# Designing a nanobody against TsaB

The site on this target poses a problem of mixed chemistry. Its largely helical surface sets leucine, valine and alanine side chains among polar groups and charges of both signs, so a binder has to cover nonpolar surface without stranding the polar groups around it. The target is TsaB, a tRNA threonylcarbamoyladenosine biosynthesis protein from Saccharospirillaceae, and the binder is a nanobody (VHH).

Target sequence: MMNLLSIDTTADLCSIALQAADQQYTFHESRPREHAKILLPEIQQLLQQAGLTASDLDLIVVGRGPGSFTGVRIATSVAQGLALAADCPILPVSTLQSVAYSASLTGAKSIWVALDARMSEWYFCRYQLAQLGNIPQSVSDEVVIAPKDLQLELDPQAVLVGNGWQTDYPLAESLQHFSGQVLGDILLPHAQHSLALAKQLLESNSAQAVAPEEAIPIYLRDKVTWDNKPKVGS

Starting nanobody: QVQLQESGGGLVQAGGSLRLSCVASGRIDEIEMVVWFRQAPGKERKFVAAIIGDATMYAESVKGRFTISRDNAKNTVHLQMNSLKPEDTAVYYCHSLSSEERKHYWGKGTQVTVSS

The predicted pose of the binder on its target:
């Protein structure tokens, strides 16, 4: 059977899932200021627990964003290095779609995902499920937007997920009176759910794994130059 | 635009040491990772070691014997190879990947020959 690795880093989160044959190994912890630095070491520890090396991986699933610049960049770089070591492809998965997938597991069919993008903005996208599966289909573009500027038709069936709904940012008037259900326990991507989504995307031919150079991160804000020196404490 | 140049190869007896260097030039201030590969005669190219930011990983065949390190002041990555064996004989290539340019960058390779 295939050996699959899924990684997501968003905000302070380090989330990793490894499927080795019919066993799963996980690491899912909030690690403020450390999450990028521990990512590769924690992956190596899960591989060791499974009796694998990096070269045994058949596919790497990576949350490609949108999300924090540093987190998405580090996750992508680690995925690319592992893919080069394993000579295997990468499947980039939308961070927003992964959160929508978690919501779909509760039975939700109309899902509005908001992740905190700082600076009074959200990463936002709306999703719908077809009757035949749990693969959320985007029905809007992925955007970075201030919630006060969202112009949405009310949908009383929409389920609200992601940590953006916990922010105290000003809301558009239509959202101030919205009665949709907020699921307070679905806040950020979970690598186990990203892994399951990835398998469904591949099985349905809704996505294809790519070569490492094609695994492109999505930031949605203006490109940040990284001429700035990294902080000491590698 | 990125150029990689390997050096430090040569002939050494089993049990000896060599230090390979990979010097990067051009627009490489965005390079997060460097990977060493090797290709033995008649064999496919294989992964040896990688440095990604500050983290490192190694092929099982070299773990404990090889050390990859980065000298940011000289924009150089080193591969220290100790306890060399005849089966380490290969052309060694350094490699970097630019996601923005969607390009692989390779050095021309440096020959390492380990005699018994």
């Amino acid at each position: 059977m295939m050996n699959l690795l899924s990684i997501d880093t968003t905000a302070d989160l380090c989330s990793i899932a490894l499927q080795a044959a019919d066993q799963q190994y996980t690491f899912h912890e909030s690690r403020p200021r450390e999450h990028a630095k521990i990512l590769l070491p924690e992956i190596q520890q899960l591989l060791q627990q499974a009796g694998l090396t990096a070269s045994d991986l058949d596919l790497i699933v990576v949350g490609r964003g949108p999300g924090s610049f540093t987190g998405v960049r580090i996750a992508t770089s680690v995925a690319q290095g592992l893919a080069l070591a394993a000579d295997c492809p990468i499947l980039p998965v939308s961070t927003l779609q992964s959160v929508a997938y978690s919501a779909s597991l509760t039975g939700a069919k109309s899902i509005w995902v908001a992740l905190d993008a700082r600076m009074s903005e959200w990463y936002f996208c709306r999703y719908q499920l077809a009757q035949l599966g749990n693969i959320p289909q985007s029905v809007s573009d992925e955007v970075v937007i201030a919630p006060k500027d969202l112009q949405l038709e009310l949908d009383p069936q929409a389920v609200l997920v992601g940590n953006g709904w916990q922010t105290d940012y000003p809301l558009a008037e239509s959202l101030q009176h919205f009665s949709g259900q907020v699921l307070g326990d679905i806040l950020l991507p979970h690598a186990q759910h990203s892994l399951a989504l990835a398998k469904q995307l591949l099985e349905s031919n809704s996505a294809q794994a790519v070569a490492p150079e094609e695994a492109i991160p999505i930031y949605l804000r203006d490109k940040v130059t990284w001429d700035n020196k990294p902080k000491v404490g590698s | 635009q990125v150029q990689l140049q390997e050096s430090g190869g040569g002939l050494v007896q089993a049990g000896g040491s060599l230090r390979l260097s990979c010097v990067a030039s051009g627009r490489i201030d965005e390079i997060e990772m460097v990977v060493w590969f090797r290709q033995a005669p008649g064999k496919e190219r294989k992964f040896v070691a990688a440095i990604i930011g500050d983290a490192t990983m190694y092929a099982e065949s070299v773990k404990g014997r090889f050390t990859i390190s980065r000298d940011n002041a000289k924009n150089t990555v080193h591969l220290q190879m100790n306890s060399l064996k005849p089966e380490d004989t290969a052309v060694y290539y350094c490699h970097s990947l630019s996601s923005e340019e969607r390009k692989h960058y390779w050095g021309k390779g440096t020959q390492v020959t380990v005699s018994s």

All structures and binding effects described here are computed predictions, and none is an experimental result. Numbering is sequential along each chain and follows no antibody scheme.

In the starting model, CDR1 meets target R73 and the Q80 to L84 stretch, CDR2 lies against target L40, Q44, S77 and V78, and CDR3 reaches target Q80 and the segment around E213. Each round mutates the template, meaning the best design so far, and is compared with it.

## Round 1: L97->A

L97->A in CDR3 is predicted to be very damaging. The leucine packs against target Q80, P212 and E213, bridging two parts of the site, whereas the alanine variant has no reliable pose. With the rest of the binder unchanged, a methyl group is probably too small to fill that space. The starting design remains the template.

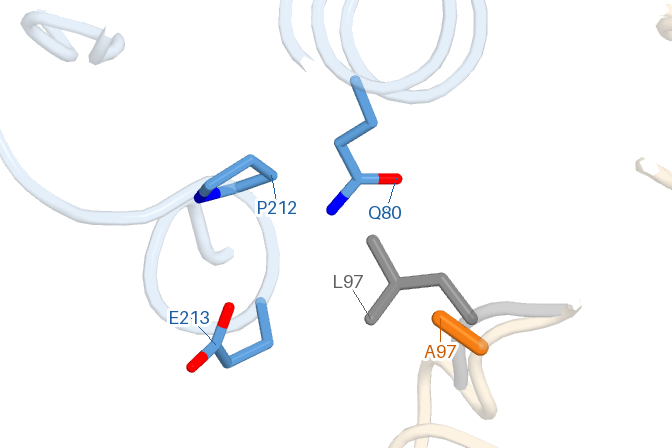
L97->A near target Q80, P212 and E213, with the variant laid onto the earlier pose (old side chain gray, new one orange, target residues blue). These views use one predicted model apiece and draw its polar contacts as dashes; the text goes by what most predictions agree on, which may be fewer bonds.

## Round 2: R102->E

With R102->E in CDR3, the modelled interaction gets much weaker. The arginine forms a salt bridge with target E214 and rests on I216, while the glutamate only grazes I216. The pose shifts, and although binder M33 gains target S77, packing on target Q80, L84 and P212 is reduced. Reversing the charge likely turns attraction to E214 into repulsion. R102 stays.

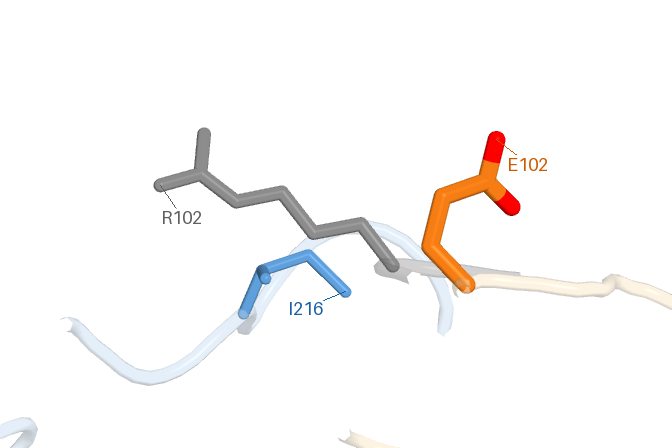
R102->E beside target I216, with the old binder laid onto the new pose.

## Round 3: A55->V

A55->V in CDR2 is predicted to be highly harmful. The alanine packs on target L40, but with valine the binder finds no convincing placement. The loop may run too close to the target helix here to admit a branched side chain. The mutation is dropped.

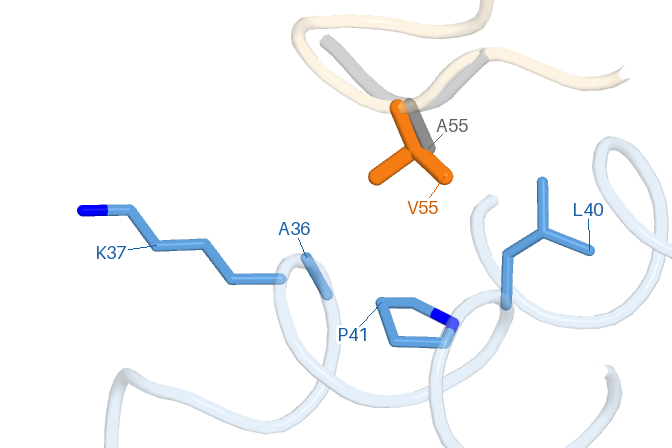
A55->V beside target A36, K37, L40 and P41.

## Round 4: A55->G

The modelled interaction gets stronger with A55->G. Glycine gives up the alanine's packing and only brushes target L40, so the contacts offer no direct explanation. Given the valine result, a plausible reading is that the loop benefits from extra room or backbone freedom. This variant becomes the template.

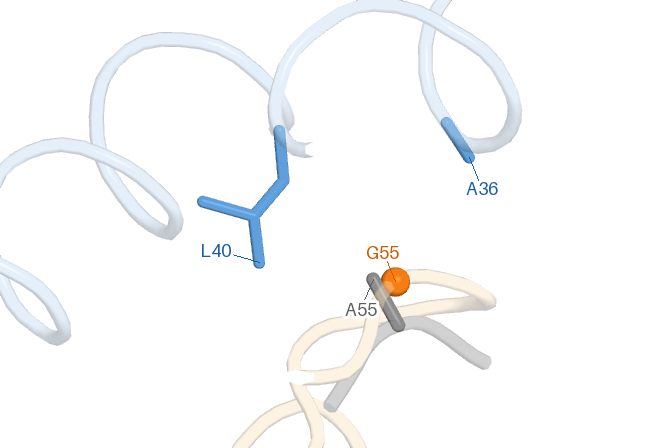
A55->G beside target A36 and L40.

## Round 5: R102->T

R102->T is predicted to be harmful. Threonine still packs on target I216 but cannot make the arginine's salt bridge with E214. A neutral residue costs less than glutamate did in round 2, which suggests that positive charge matters at this CDR3 position. The template keeps R102.

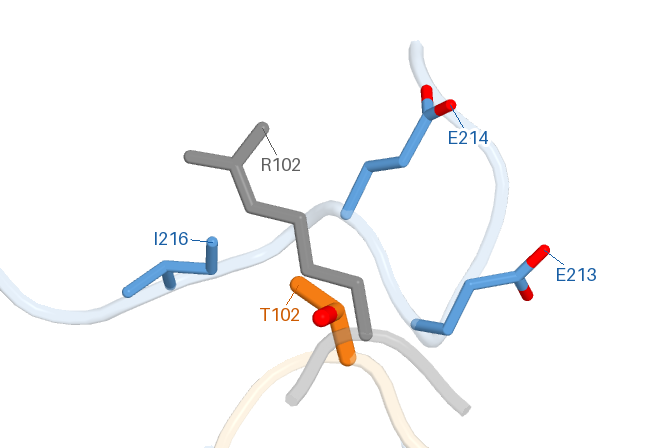
R102->T beside target E213, E214 and I216.

## Round 6: I52->L, T56->P, H95->P and L97->G

Together, I52->L and T56->P in CDR2 and H95->P and L97->G in CDR3 are predicted to be tolerated, with no clear gain. Binder position 52 moves from target S77, V78 and G81 to A36, L39, L40 and V78. Binder P56 lacks the threonine's backbone hydrogen bond to target Q44, P95 retains little of the histidine's contact with target L84, and G97 has no lasting contact.

The pose shifts: binder E32 gains packing on target R73, binder M33 trades target Q80 for L40 and V78, and binder H104 loses its hydrogen bond to target E213. The new packing may offset the losses, which could explain why shrinking residue 97 is bearable here, unlike in round 1. None of these mutations is carried forward.

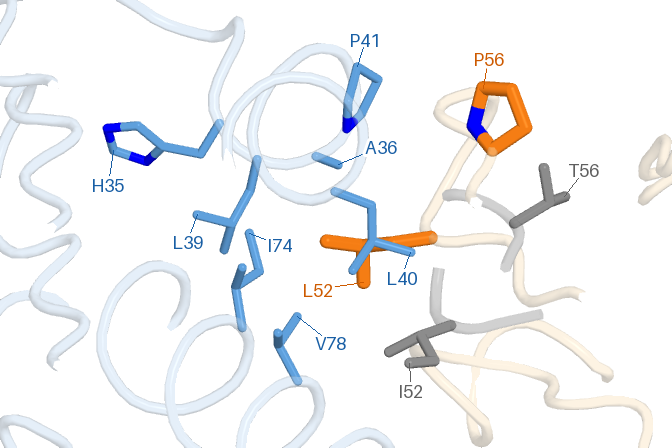
I52->L and T56->P with target H35, A36, L39, L40, P41, I74 and V78.

## Round 7: E32->N

E32->N in CDR1 leaves the modelled interaction essentially unchanged. The glutamate forms a salt bridge with target R73 in the starting model but hardly reaches it in this template, so there may be little to lose. Asparagine makes a hydrogen bond to target S77 instead. The template retains E32.

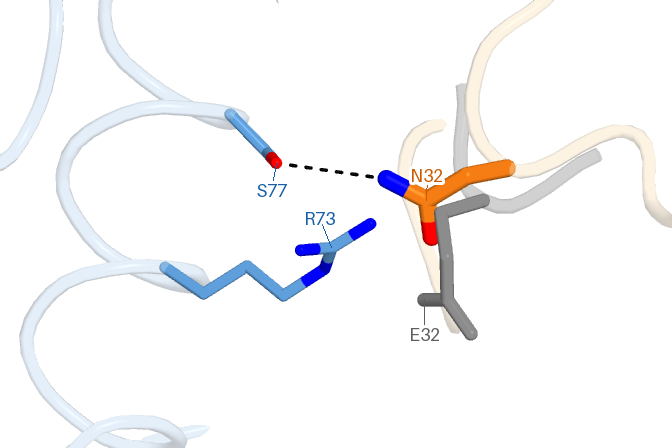
E32->N beside target R73 and S77.

## Round 8: L97->D

For L97->D, the predicted effect is severely damaging. The leucine's packing on target Q80, P212 and E213 gives way to a model with no dependable pose. Aspartate is shorter, is costly to strip of water and would bring negative charge close to target E213, all of which could contribute. L97 is kept.

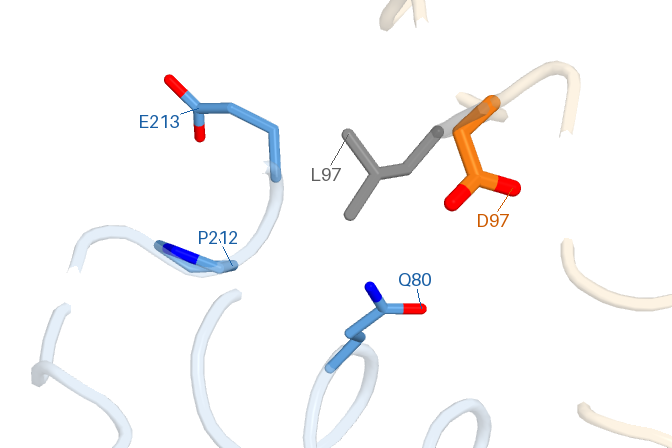
L97->D near target Q80, P212 and E213, with the variant laid onto the earlier pose.

## Round 9: M57->L

M57->L in CDR2 is predicted to be advantageous. In the template, methionine packs on target L40 and L82, while leucine packs on Q44, A54 and L82. A compact, less flexible side chain may suit this largely nonpolar patch, apparently enough to outweigh the loss of the backbone hydrogen bond from binder T56 to target Q44. The template now carries G55 and L57.

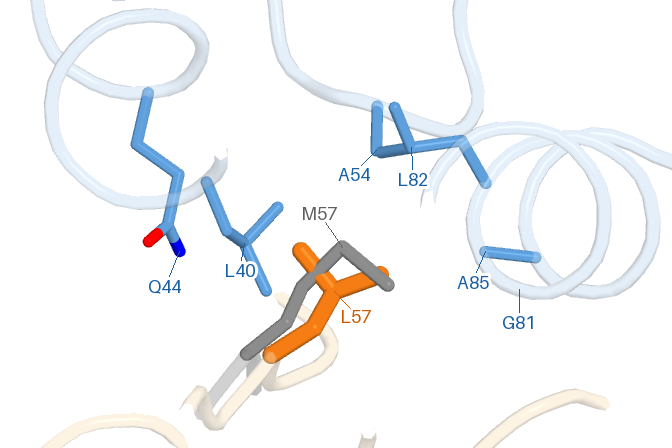
M57->L with target L40, Q44, A54, G81, L82 and A85.

## Round 10: V35->R

V35->R in CDR1 makes the modelled interaction far weaker. The valine is only just in touch with target L84, and the arginine variant cannot be placed with confidence. A long, charged side chain probably fits poorly beside this nonpolar surface, though it could also disturb the nanobody itself. V35 stays.

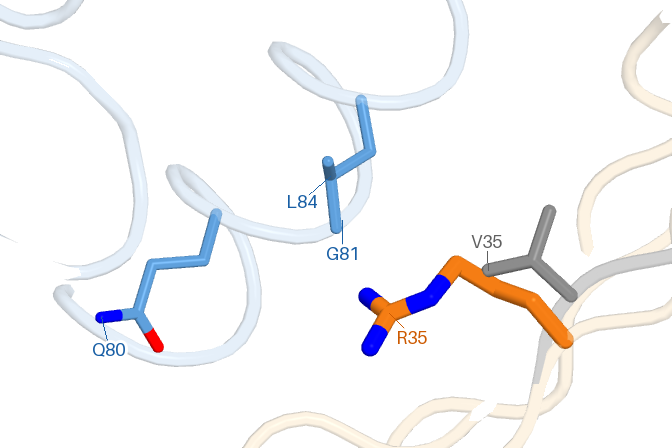
V35->R near target Q80, G81 and L84.

## Round 11: I28->T, E32->D, M33->L and L97->I

The combination of I28->T, E32->D and M33->L in CDR1 with L97->I in CDR3 is predicted to be helpful. Binder residue 28 has no stable contact before or after. Binder E32 has a salt bridge to target R73 in this template, and D32 keeps it while adding packing on R73 and a hydrogen bond to target S77. Binder position 33 moves from target Q80, G81 and L84 to S77 and G81. Binder I97 holds target Q80 and E213 but lets go of P212.

In the shifted pose, the backbone of binder D29 hydrogen-bonds to target R73, and framework F37 settles on target L84 and A85. Meanwhile, binder I52 leaves target S77 and G81, and binder L57 leaves target A54. A closer fit around R73 and L84 may account for the gain, but no single mutation can be credited. All four enter the template.

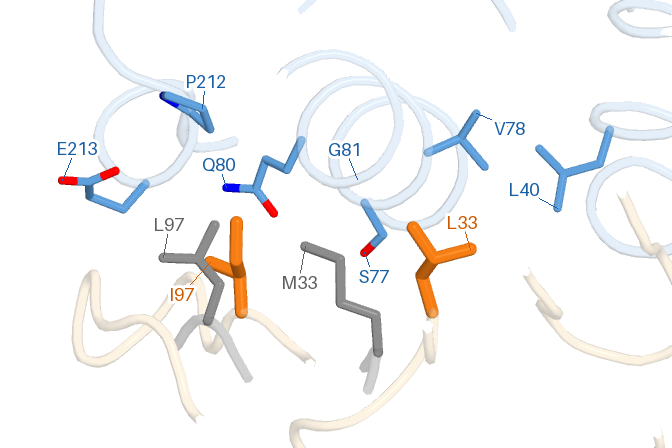
M33->L and L97->I with target L40, S77, V78, Q80, G81, P212 and E213.

## Round 12: E30->D, I52->S, G55->S and S99->V

With E30->D in CDR1, I52->S and G55->S in CDR2, and S99->V in CDR3, the modelled interaction gets much weaker. Binder D30 gains a backbone hydrogen bond to target R73, which the glutamate scarcely reached. Binder S52 gives up the isoleucine's packing on target L40, I74 and V78, keeping only a trace of contact with L40. Binder S55 exchanges the glycine's backbone-to-backbone hydrogen bond with target A36 for packing and hydrogen bonding at target K37 and L40. Binder V99 replaces a hydrogen bond to target Q80 with packing on T76, S77 and P217.

The pose moves, and binder D32, L33 and I97 lose target S77, G81 and E213, respectively. Removing hydrophobic bulk at 52 and crowding 55 are plausible causes, though neither is isolated. The set is discarded.

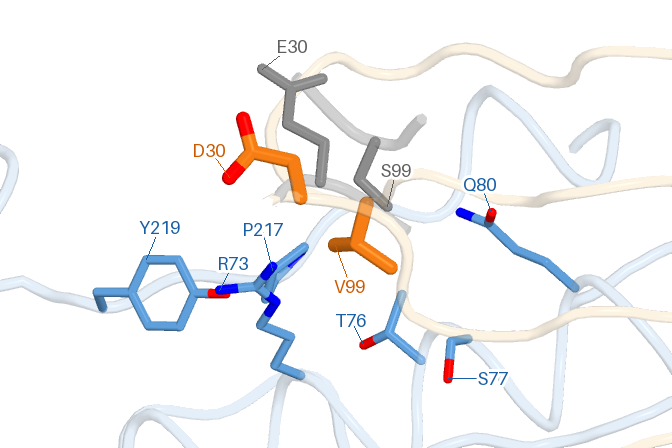
S99->V and E30->D with target R73, T76, S77, Q80, P217 and Y219.

## Round 13: I51->L, I52->L, G53->S and S99->V

I51->L, I52->L and G53->S in CDR2, joined by S99->V in CDR3, are predicted to be harmful. Binder position 51 loses its faint contact with target L40, and position 53 swaps a marginal contact with target A36 for one with I74. Binder L52 keeps target V78 but not L40 or I74. Binder V99 gives up the hydrogen bond to target Q80 and packs on R73, T76, S77 and P217.

As the pose shifts, binder L33 gains target Q80 and binder D54 engages target K37 and L40. However, binder D32 and L33 both lose target S77, and binder F37 loses target A85. Thinner packing at 52 may contribute, but the mutations cannot be separated. The template stands.

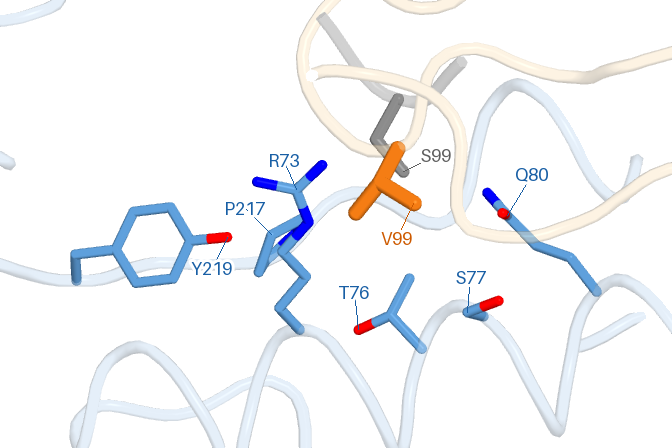
S99->V in this combination, with target R73, T76, S77, Q80, P217 and Y219.

## Round 14: S99->V

On its own, S99->V is predicted to be harmless, though no better than serine. Packing on target T76, S77 and P217 seems to balance the lost hydrogen bond to Q80, along with the loss of binder D32's bond to target S77 and binder H104's packing on target L84. The declines in rounds 12 and 13 therefore probably depend on the accompanying mutations. S99 remains in the template.

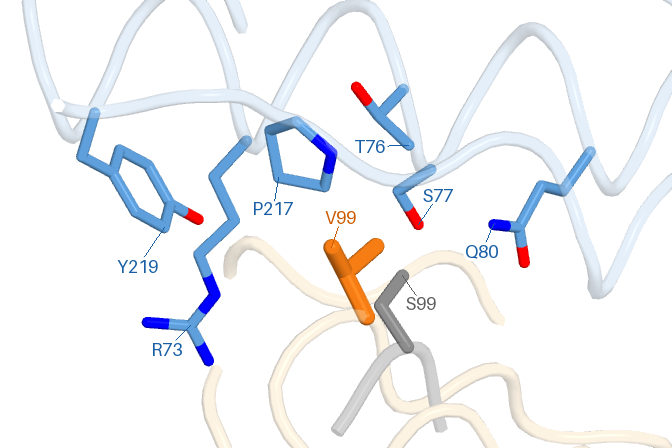
S99->V alone, with target R73, T76, S77, Q80, P217 and Y219.

## Round 15: E100->I

E100->I in CDR3 weakens the modelled interaction. Although the glutamate pairs with target K223 in the starting model, neither it nor isoleucine holds a persistent contact at this stage, so local contacts do not explain the result. The effect may be indirect, since binder L33, G55 and I97 lose their contacts with target G81, A36 and E213, respectively. E100 is retained.

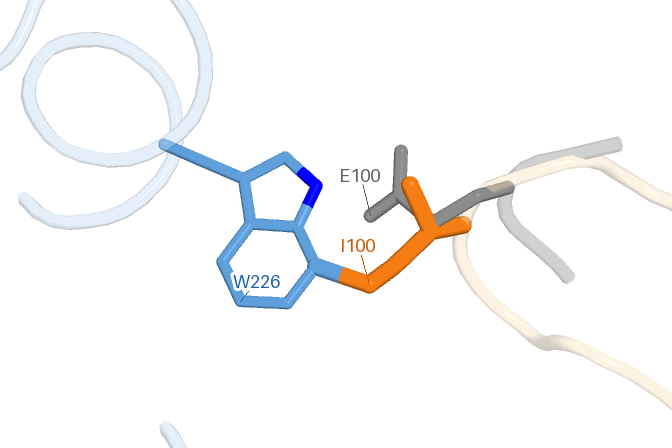
E100->I shown with target W226.

## Round 16: S99->R

The prediction for S99->R is a strongly damaging effect. In place of the serine's hydrogen bond to target Q80, arginine presses against target R73, bringing like charges together. The backbone hydrogen bonds from binder D29 to target R73 and from binder G55 to target A36 disappear, as does binder L33's packing on target G81. Since valine is tolerated, charge and length are the likely trouble. The mutation is not kept.

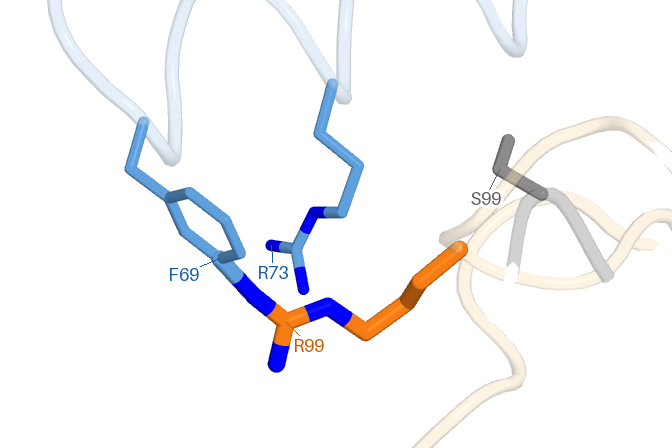
S99->R near target F69 and R73, with the old binder laid onto the new pose.

## Round 17: L57->I

L57->I in CDR2 is predicted to be tolerated, leaving the interaction about level. In this template leucine packs on target L40, I43 and Q44, and isoleucine packs on L40, Q44 and L82. The patch appears to accept either branched hydrophobic shape. The template keeps L57.

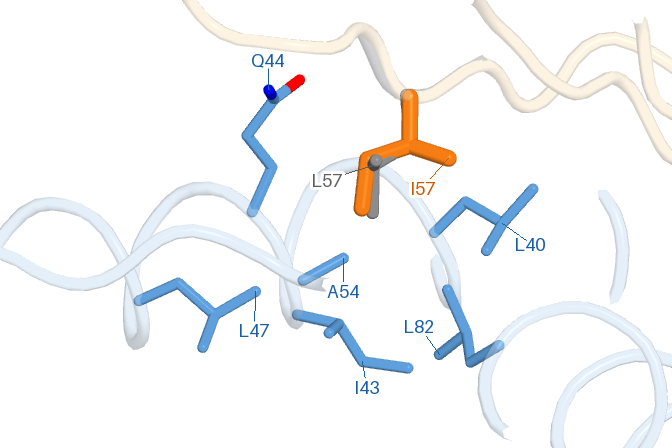
L57->I with target L40, I43, Q44, L47, A54 and L82.

## The resulting design

The best design is the template from round 11, carrying I28->T, E32->D, M33->L, A55->G, M57->L and L97->I. Its modelled interaction is far stronger than that of the starting nanobody, and its interface is predicted with confidence.

Final nanobody: QVQLQESGGGLVQAGGSLRLSCVASGRTDEIDLVVWFRQAPGKERKFVAAIIGDGTLYAESVKGRFTISRDNAKNTVHLQMNSLKPEDTAVYYCHSISSEERKHYWGKGTQVTVSS

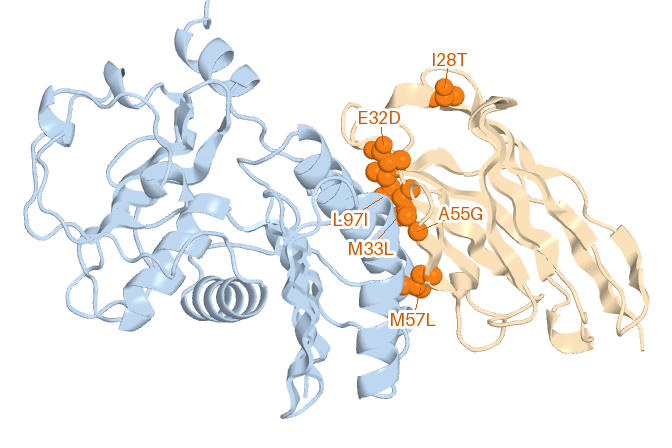
The whole final complex, with the target pale blue, the binder pale orange and the side chains that differ from the start as orange spheres.

## What this target wants from a binder

The predictions favor branched hydrophobic side chains over the helical face. Binder I52 covers target L40, I74 and V78, and leucine or isoleucine at 57 sits against target L40 and Q44. Binder L33 rests on target S77 and G81, while leucine or isoleucine at 97 spans target Q80 and E213. Framework F37, F47 and W106, with CDR3 H95 and H104, cover the patch at target L84 and A85, although the framework positions are never varied. Glycine is preferred at binder position 55, where the backbone comes close enough to hydrogen-bond with target A36.

At the edges, the models favor complementary charge. Binder R102 pairs with target E214, and binder D32 pairs with target R73, though asparagine does as well as glutamate at 32 in an earlier template. Binder position 99 accepts a small uncharged residue, either serine or valine, and glutamate is preferred to isoleucine at 100 for reasons that remain unclear.

The predictions argue against placing like charges together, as with arginine at binder position 99 or an acid at 97 or 102. They also disfavor crowding close spots, as with valine at 55 or arginine at 35, and shrinking residue 97 without other changes to compensate.